A leucine on a loop of the target sits at the heart of this site, between a helical patch and a run of further loop residues. The target is a predicted Zn-dependent protease from Verrucomicrobiales with a minimal metalloprotease (MMP)-like domain, and the binder is a 115-residue nanobody. All structures and outcomes here are model predictions, so experiments might show something different.

Target sequence: MASRDASLDAVADAVIRTTLHSLPEPVRVAAESCVIEAVNLTDCLAAGEALEDDLLGLFEGAALTEAEPESPLQLPRIRLFIDNLWEFAERDTSRFRDEVRITLLHELGHYLGYNEDEIAHRGLE

Starting nanobody: QLQLVESGGGLVQAGGSMRLSCAASRNIAYMIVGWHRQAPGKQRELVAKILAEYAGYADSVKGRFTISRDNTKNTVYLQMNSLKVEDTAVYYCAAFDAKTERTYWGQGTQVTVSS

This is the structural model for those sequences.
Amino acid sequence: MASRDASLDAVADAVIRTTLHSLPEPVRVAAESCVIEAVNLTDCLAAGEALEDDLLGLFEGAALTEAEPESPLQLPRIRLFIDNLWEFAERDTSRFRDEVRITLLHELGHYLGYNEDEIAHRGLE
Amino acid sequence: QLQLVESGGGLVQAGGSMRLSCAASRNIAYMIVGWHRQAPGKQRELVAKILAEYAGYADSVKGRFTISRDNTKNTVYLQMNSLKVEDTAVYYCAAFDAKTERTYWGQGTQVTVSS
């Protein structure tokens, strides 16, 4: 009974791992230099972050196509707001897994420097 | 434990081209590799970076510089075209290992662009 007590964190982490393993090698190698976290937006807001309260995911940092003179080689970050993703999925576990995957792929697109059309053509949604 | 050796620098006339090489002592294919430059009296600045096949450039060099890599040789290149006197600097190769959060630096190669 491996997952009897699984939390949303554990479900999201499993989806993240599975999604990353399914990526083409160049994308998967690139994603290894991006911090990917599953967090609750409510915790971020309580800590005083100025975020929109309905975010599903957020990419922060320089895209791979950018070179920032003042902050070179800093790790970019993707956060997946699993409390909002759970509500967006209407509290259905199957939908939640899909929404975690879709949101992660979209934020990876921003990290890679792709626009929305490029994300669609490369299967990152 | 990781050594980076830059080469290919020298004197070139404005409008000319030059290719820098950064040879690594071991596999750097998974690392973020960047070219930085420091002109006299100025701060060191990142001009190009590469991770896997994804490259990024500073605005001051976009369209003129190209970063590339050959993983079979553990080497990263900076092709510099349409060189300007303002490109005169010591160019440093740096590799960042995201797993250990360590940065490794080469000792630099001088590029001098004369008018």

Numbering runs sequentially along each chain and follows no antibody scheme. Each trial makes one or two swaps in the running best, which at first is the starting nanobody.

## Trial 1: L51G

L51G removes a CDR2 side chain that rests against target A30 and L64. My guess, from the prediction, is that the swap weakens binding. The model finds no reliable placement for the variant, so its contacts are unknown. Glycine probably leaves a gap where leucine bridges the target's helix and loop.

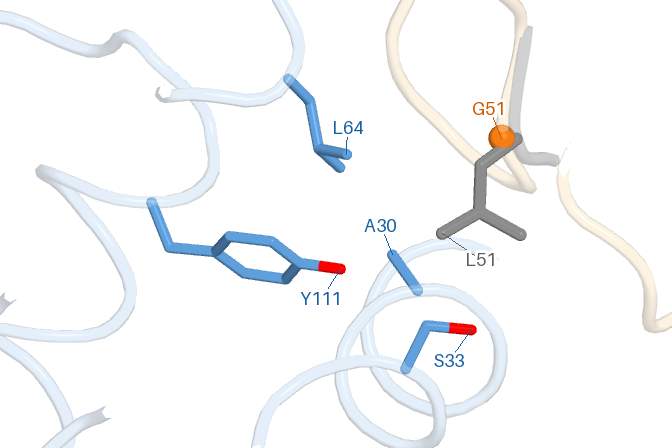
L51G overlaid on the earlier design's pose near target A30, S33 and L64, with the old side chain gray, the new residue orange and target residues blue. In every panel, a dashed line is a polar contact in that particular model; some don't hold up in repeat predictions, and the text doesn't count them.

## Trial 2: E53F/A58L

E53F/A58L puts hydrophobic side chains at two CDR2 positions, where E53 lies against target P26 and A58 grazes target A67. It seems from the model that this variant binds less strongly than the running best. Its position on the target is uncertain, and the loss cannot be assigned to either swap.

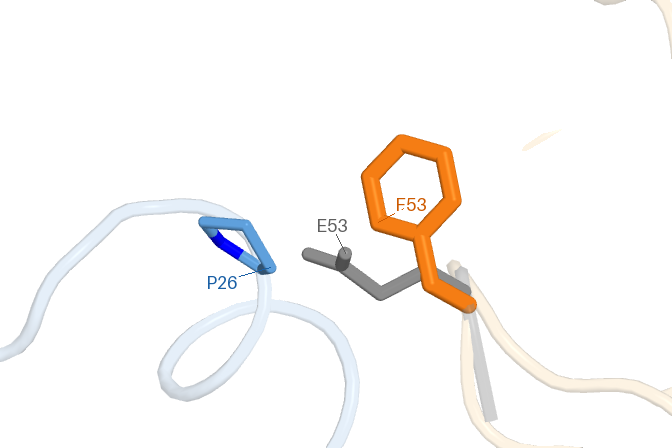
E53F beside target P26, overlaid on the earlier design's pose.

## Trial 3: A58W

A58W replaces the small alanine at the edge of target A67 with the largest aromatic side chain. The predicted call is that it enhances binding, and A58W joins the running best.

W58 lies against target P69, and binder E101 in CDR3 gains a contact with target L75. Aromatic faces pair well with proline rings, so the likely benefit is that tryptophan covers a surface alanine cannot reach.

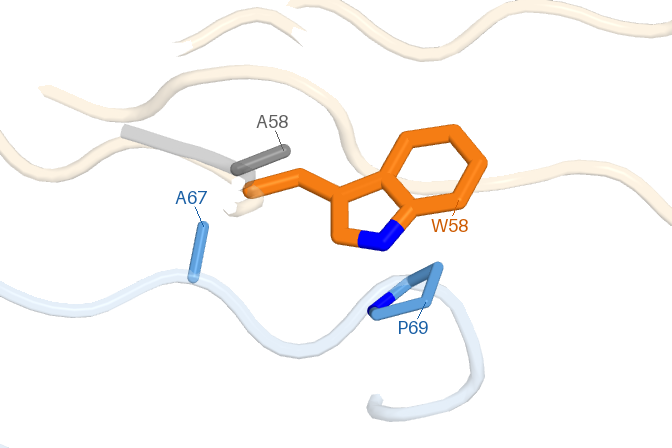
A58W with target A67 and P69.

## Trial 4: Y54I

Y54I changes a CDR2 tyrosine that touches target A30, L64, L112 and Y114 and hydrogen-bonds to that last residue. In silico, the variant's affinity is on par with the running best, which stays as it is.

I54 keeps only the L64 contact. Elsewhere, binder K49 gains target L73, while binder I32 loses target S33 and binder E101 loses target L75. The contacts do not explain why these losses cost nothing overall.

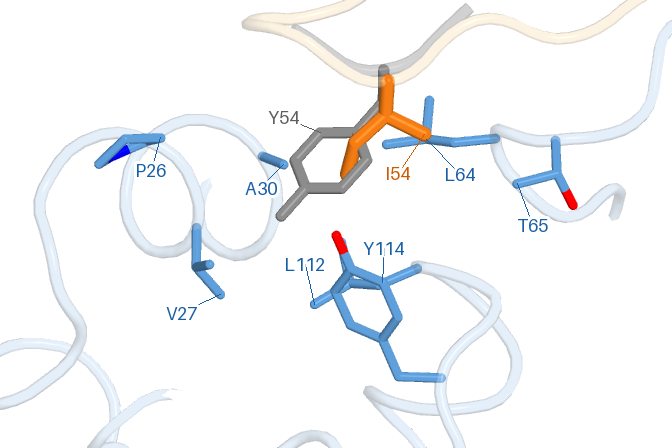
Y54I among target A30, L64, L112 and Y114.

## Trial 5: Y54L

Y54L puts leucine in place of the same tyrosine, amid target A30, L64, L112 and Y114. Against the target, the variant is predicted to perform worse than the running best. No dependable structure emerges. Since the equally large isoleucine is tolerated, side-chain shape may matter more here than size or the lost hydrogen bond.

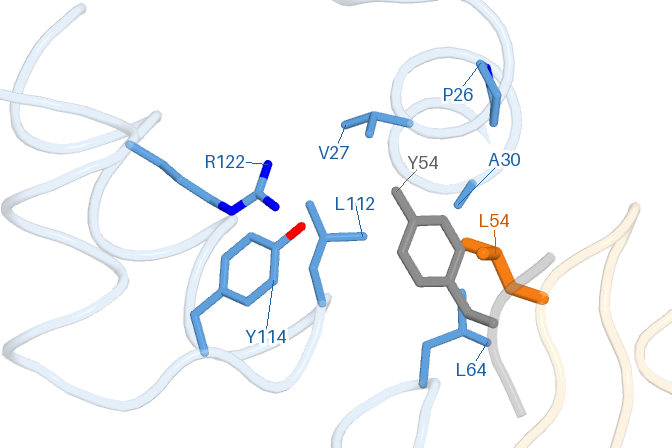
Y54L with target P26, A30, L64, L112 and Y114.

## Trial 6: Y54V/G56S

Y54V/G56S shrinks that tyrosine and adds a side chain to G56 in CDR2, whose backbone hydrogen-bonds to the backbone of target L64. My reading of the prediction is that the pair weakens binding greatly. The model cannot settle on a complex. Valine may underfill the tyrosine's space, or serine may disturb the backbone pairing, and this trial cannot separate the two.

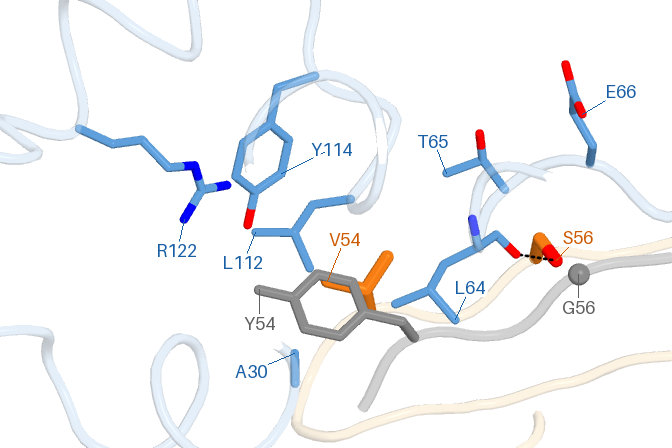
Y54V/G56S near target A30, L64, T65, E66 and L112.

## Trial 7: Y57S

Y57S trims a CDR2 residue that shares a backbone hydrogen bond with target A67. The modelled variant seems to bind far less strongly than the running best, and its placement is unresolved. Serine has the same backbone groups, so that bond alone does not explain the result. The tyrosine ring may help hold CDR2 in shape.

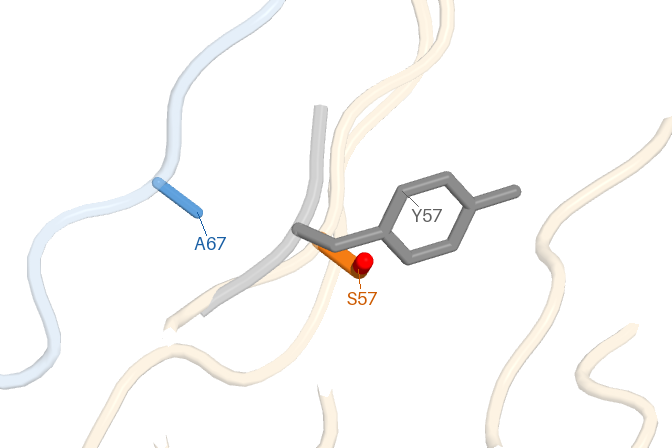
Y57S beside target A67, overlaid on the earlier design's pose.

## Trial 8: G56R

G56R puts a long, positively charged side chain on the glycine that pairs with the backbone of target L64. The predicted call is sharply reduced binding. There is no trustworthy complex to inspect, but two backbones this close may leave little room for a side chain. Glycine also adopts backbone angles that strain other residues.

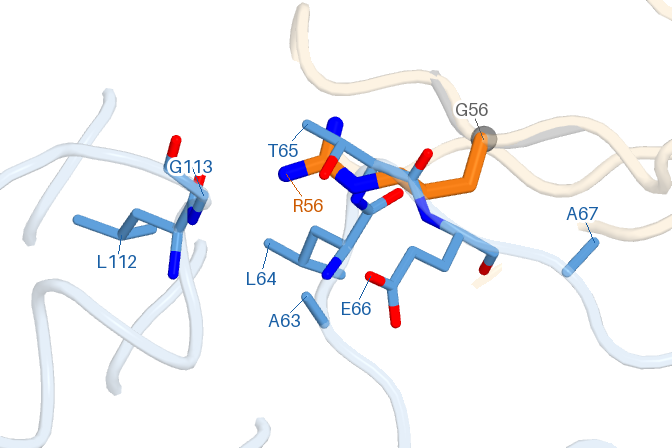
G56R overlaid on the earlier design's pose, near target L64, T65, E66 and L112.

## Trial 9: G56D/A98V

G56D/A98V makes the glycine beside target L64 acidic and enlarges A98, a CDR3 residue touching target S33. In silico, affinity falls far below that of the running best, and the new contacts cannot be read. Aspartate could face the same obstacle as arginine despite its opposite charge, though A98V may share the cost.

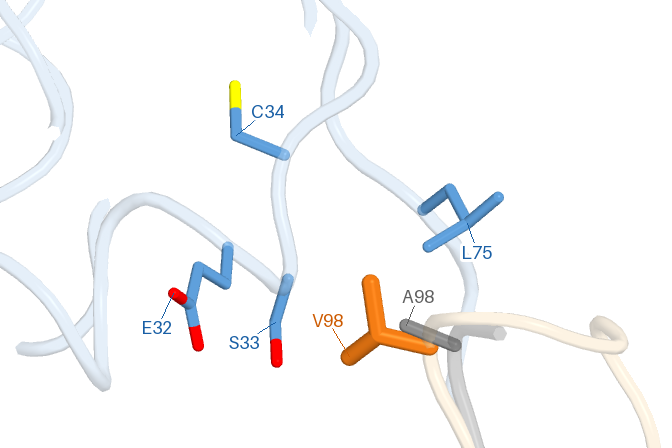
A98V overlaid on the earlier design's pose, near target E32, S33 and L75.

## Trial 10: E53D/G56A

E53D/G56A shortens the glutamate lying on target P26 and adds a methyl group to the glycine bonded to target L64. The variant is expected to perform far worse against the target than the running best. The model gives no clear binding arrangement. Both swaps are chemically modest, which suggests that at least one position has very little tolerance.

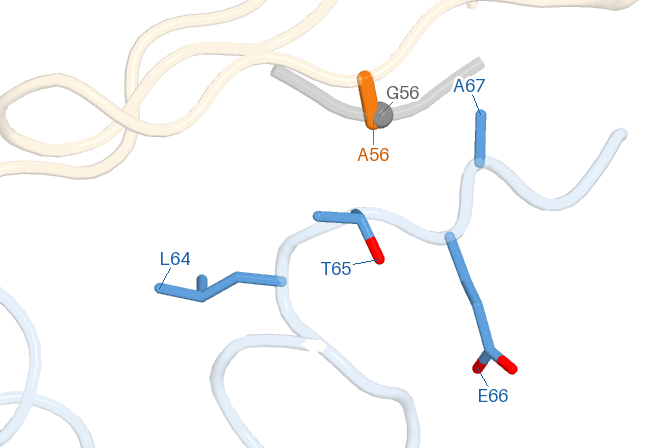
The G56A swap of this pair, with target L64, T65, E66 and A67.

## Trial 11: G56A

G56A now comes alone, at the backbone contact with target L64. Going by the model, my guess is that it weakens binding severely. Again the variant has no reliable placement.

One methyl group is thus enough to account for the previous result without E53D. Every variant that replaces G56 fares far worse, which points to a need for glycine's small size or backbone freedom.

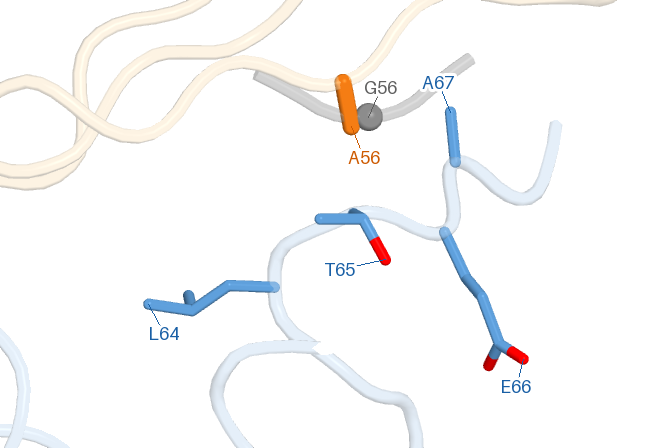
G56A beside target L64, T65, E66 and A67.

## Trial 12: L51M/A98V

L51M/A98V changes the leucine touching target A30 and L64 together with the alanine touching target S33. It seems that the computed variant binds less strongly than the running best. Its contacts remain uncertain. Flexible methionine may fit less snugly than leucine, or valine may crowd the target's helix, but neither swap is tested alone.

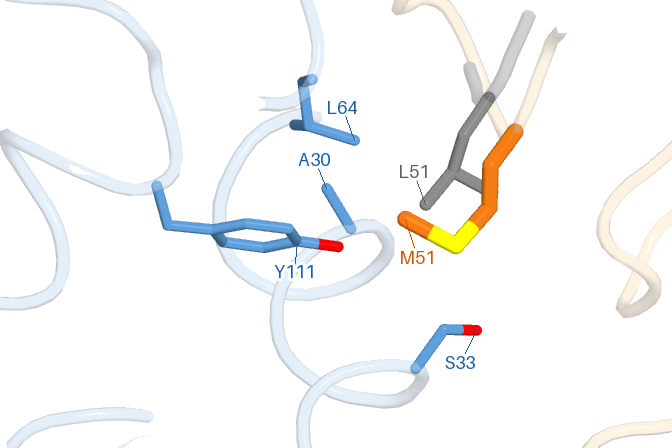
L51M with target A30, S33, L64 and Y111.

## Trial 13: K49M

K49M alters a CDR2 lysine that lies along target L64 and hydrogen-bonds to the backbone of target A63 and E66. The prediction calls this a large reduction in binding, and it yields no convincing complex. Methionine resembles lysine's hydrocarbon stem but lacks its charged amino group. The likely loss is that group's hydrogen bonding to the carbonyl oxygens of the target loop.

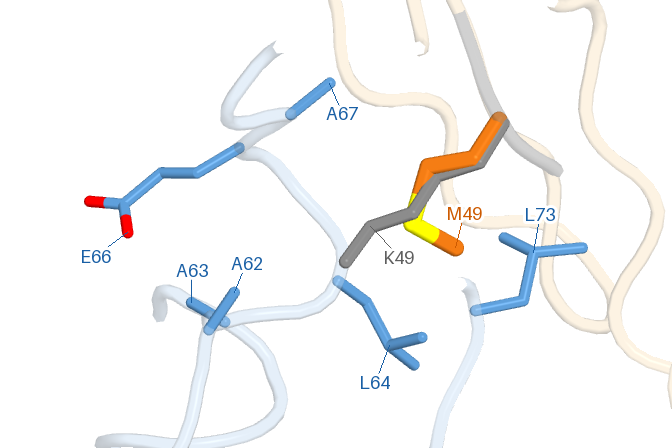
K49M overlaid on the earlier design's pose, near target A63, L64, E66 and L73.

## Trial 14: Y54F

Y54F removes the hydroxyl from the tyrosine that bonds to target Y114 and also touches A30, L64 and L112. In silico, affinity is about level with the running best, so the swap is not carried forward from this trial.

F54 keeps target A30, L64 and L112, gains V27 and loses Y114, while binder I32 loses its contact with target S33. The hydrogen bond appears dispensable, as Y54I also suggests.

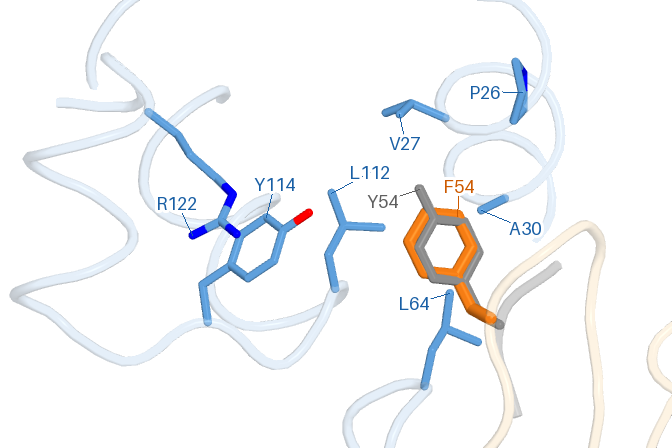
Y54F among target V27, A30, L64, L112 and Y114.

## Trial 15: F96L

F96L exchanges a CDR3 ring that touches target L73 and L75 for a smaller, branched side chain. Against the target, the variant is predicted to perform better than the running best, and F96L is carried forward with A58W.

L96 keeps both target leucines and adds Q74 between them. A branched aliphatic group may follow this stretch of loop more closely than a flat ring can.

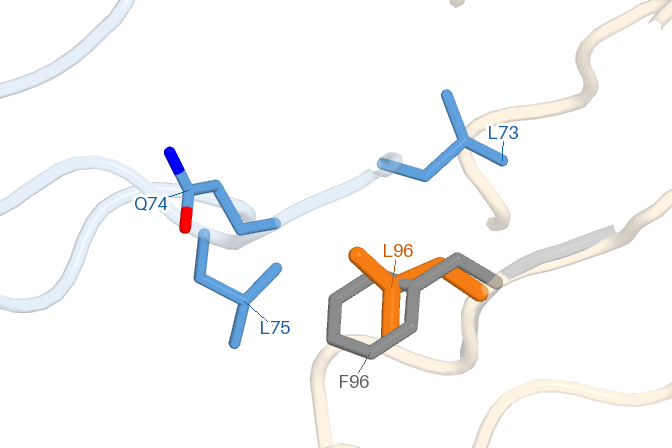
F96L with target L73, Q74 and L75.

## Trial 16: A29V/Y54L

A29V/Y54L changes binder A29 in CDR1, which just brushes target V29, and the tyrosine that touches target A30, L64 and L112 and bonds to Y114. My guess from the model is that the pair weakens binding.

The binder's new valine makes no lasting contact with the target, and L54 reaches only target L64. Poorer coverage agrees with the earlier Y54L result, but I54 covers as little without penalty, so contacts are an incomplete explanation.

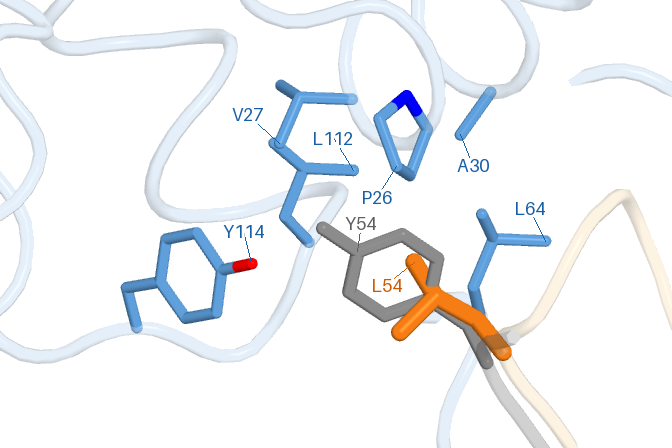
The Y54L swap of this pair, among target A30, L64, L112 and Y114.

## Trial 17: I32T/Y54F

I32T/Y54F puts a smaller, polar residue at a CDR1 position touching target S33, and removes the hydroxyl that bonds to target Y114. In silico, affinity improves over the running best, and both swaps are kept.

T32 only skims target S33 and L73, while F54 spreads across target P26, V27, A30, L64 and L112. Binder L46 loses its packing against target P69. Y54F alone is neutral before F96L is added, which hints at a role for I32T or for the combination, but no variant isolates the threonine.

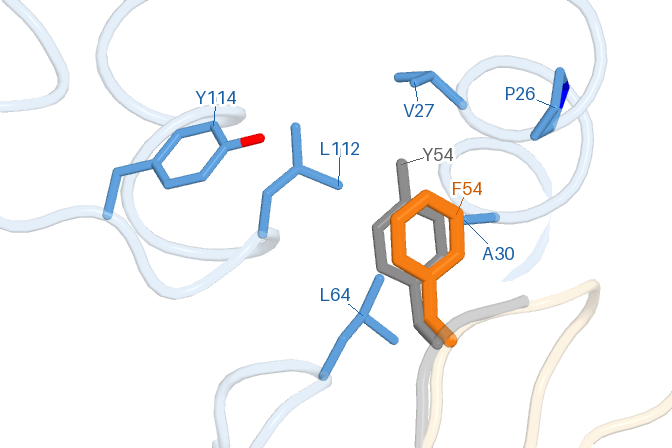
The Y54F swap of this pair, with target P26, V27, A30, L64 and L112.

## The resulting design

The best design overall is I32T/Y54F/A58W/F96L. It is predicted to bind far better than the start, although its modelled interface is only moderately certain.

Final sequence: QLQLVESGGGLVQAGGSMRLSCAASRNIAYMTVGWHRQAPGKQRELVAKILAEFAGYWDSVKGRFTISRDNTKNTVYLQMNSLKVEDTAVYYCAALDAKTERTYWGQGTQVTVSS

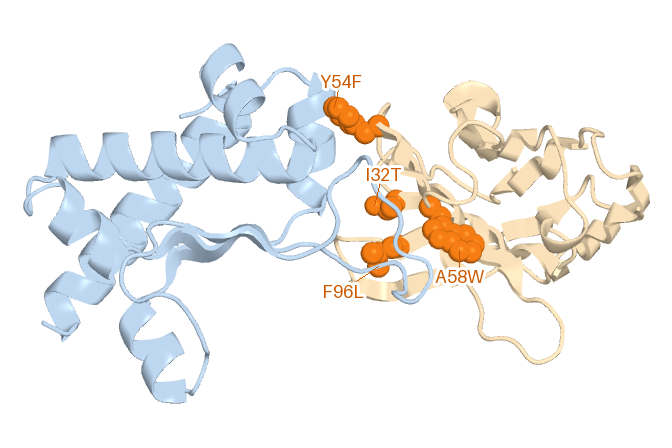
The whole final complex, with the target pale blue, the binder pale orange and the side chains of I32T/Y54F/A58W/F96L as orange spheres.

The predictions favor a binder whose CDR2 hydrogen-bonds to the backbone of the target loop from A63 to A67. That calls for lysine at position 49, glycine at 56 and tyrosine at 57. The largest predicted losses come with K49M, with Y57S and with every variant that puts a side chain at 56, so these are the swaps to avoid first.

Around that core, the predictions favor hydrophobic side chains of matching shape: leucine at 51 between target A30 and L64, tryptophan at 58 against target P69, and leucine at 96 along target L73 to L75. Position 54 accepts tyrosine, phenylalanine or isoleucine, and the best design pairs phenylalanine there with threonine at 32. Avoid leucine at 54 and glycine at 51, where the predictions suggest that the surface around target L64 needs a well-fitting side chain.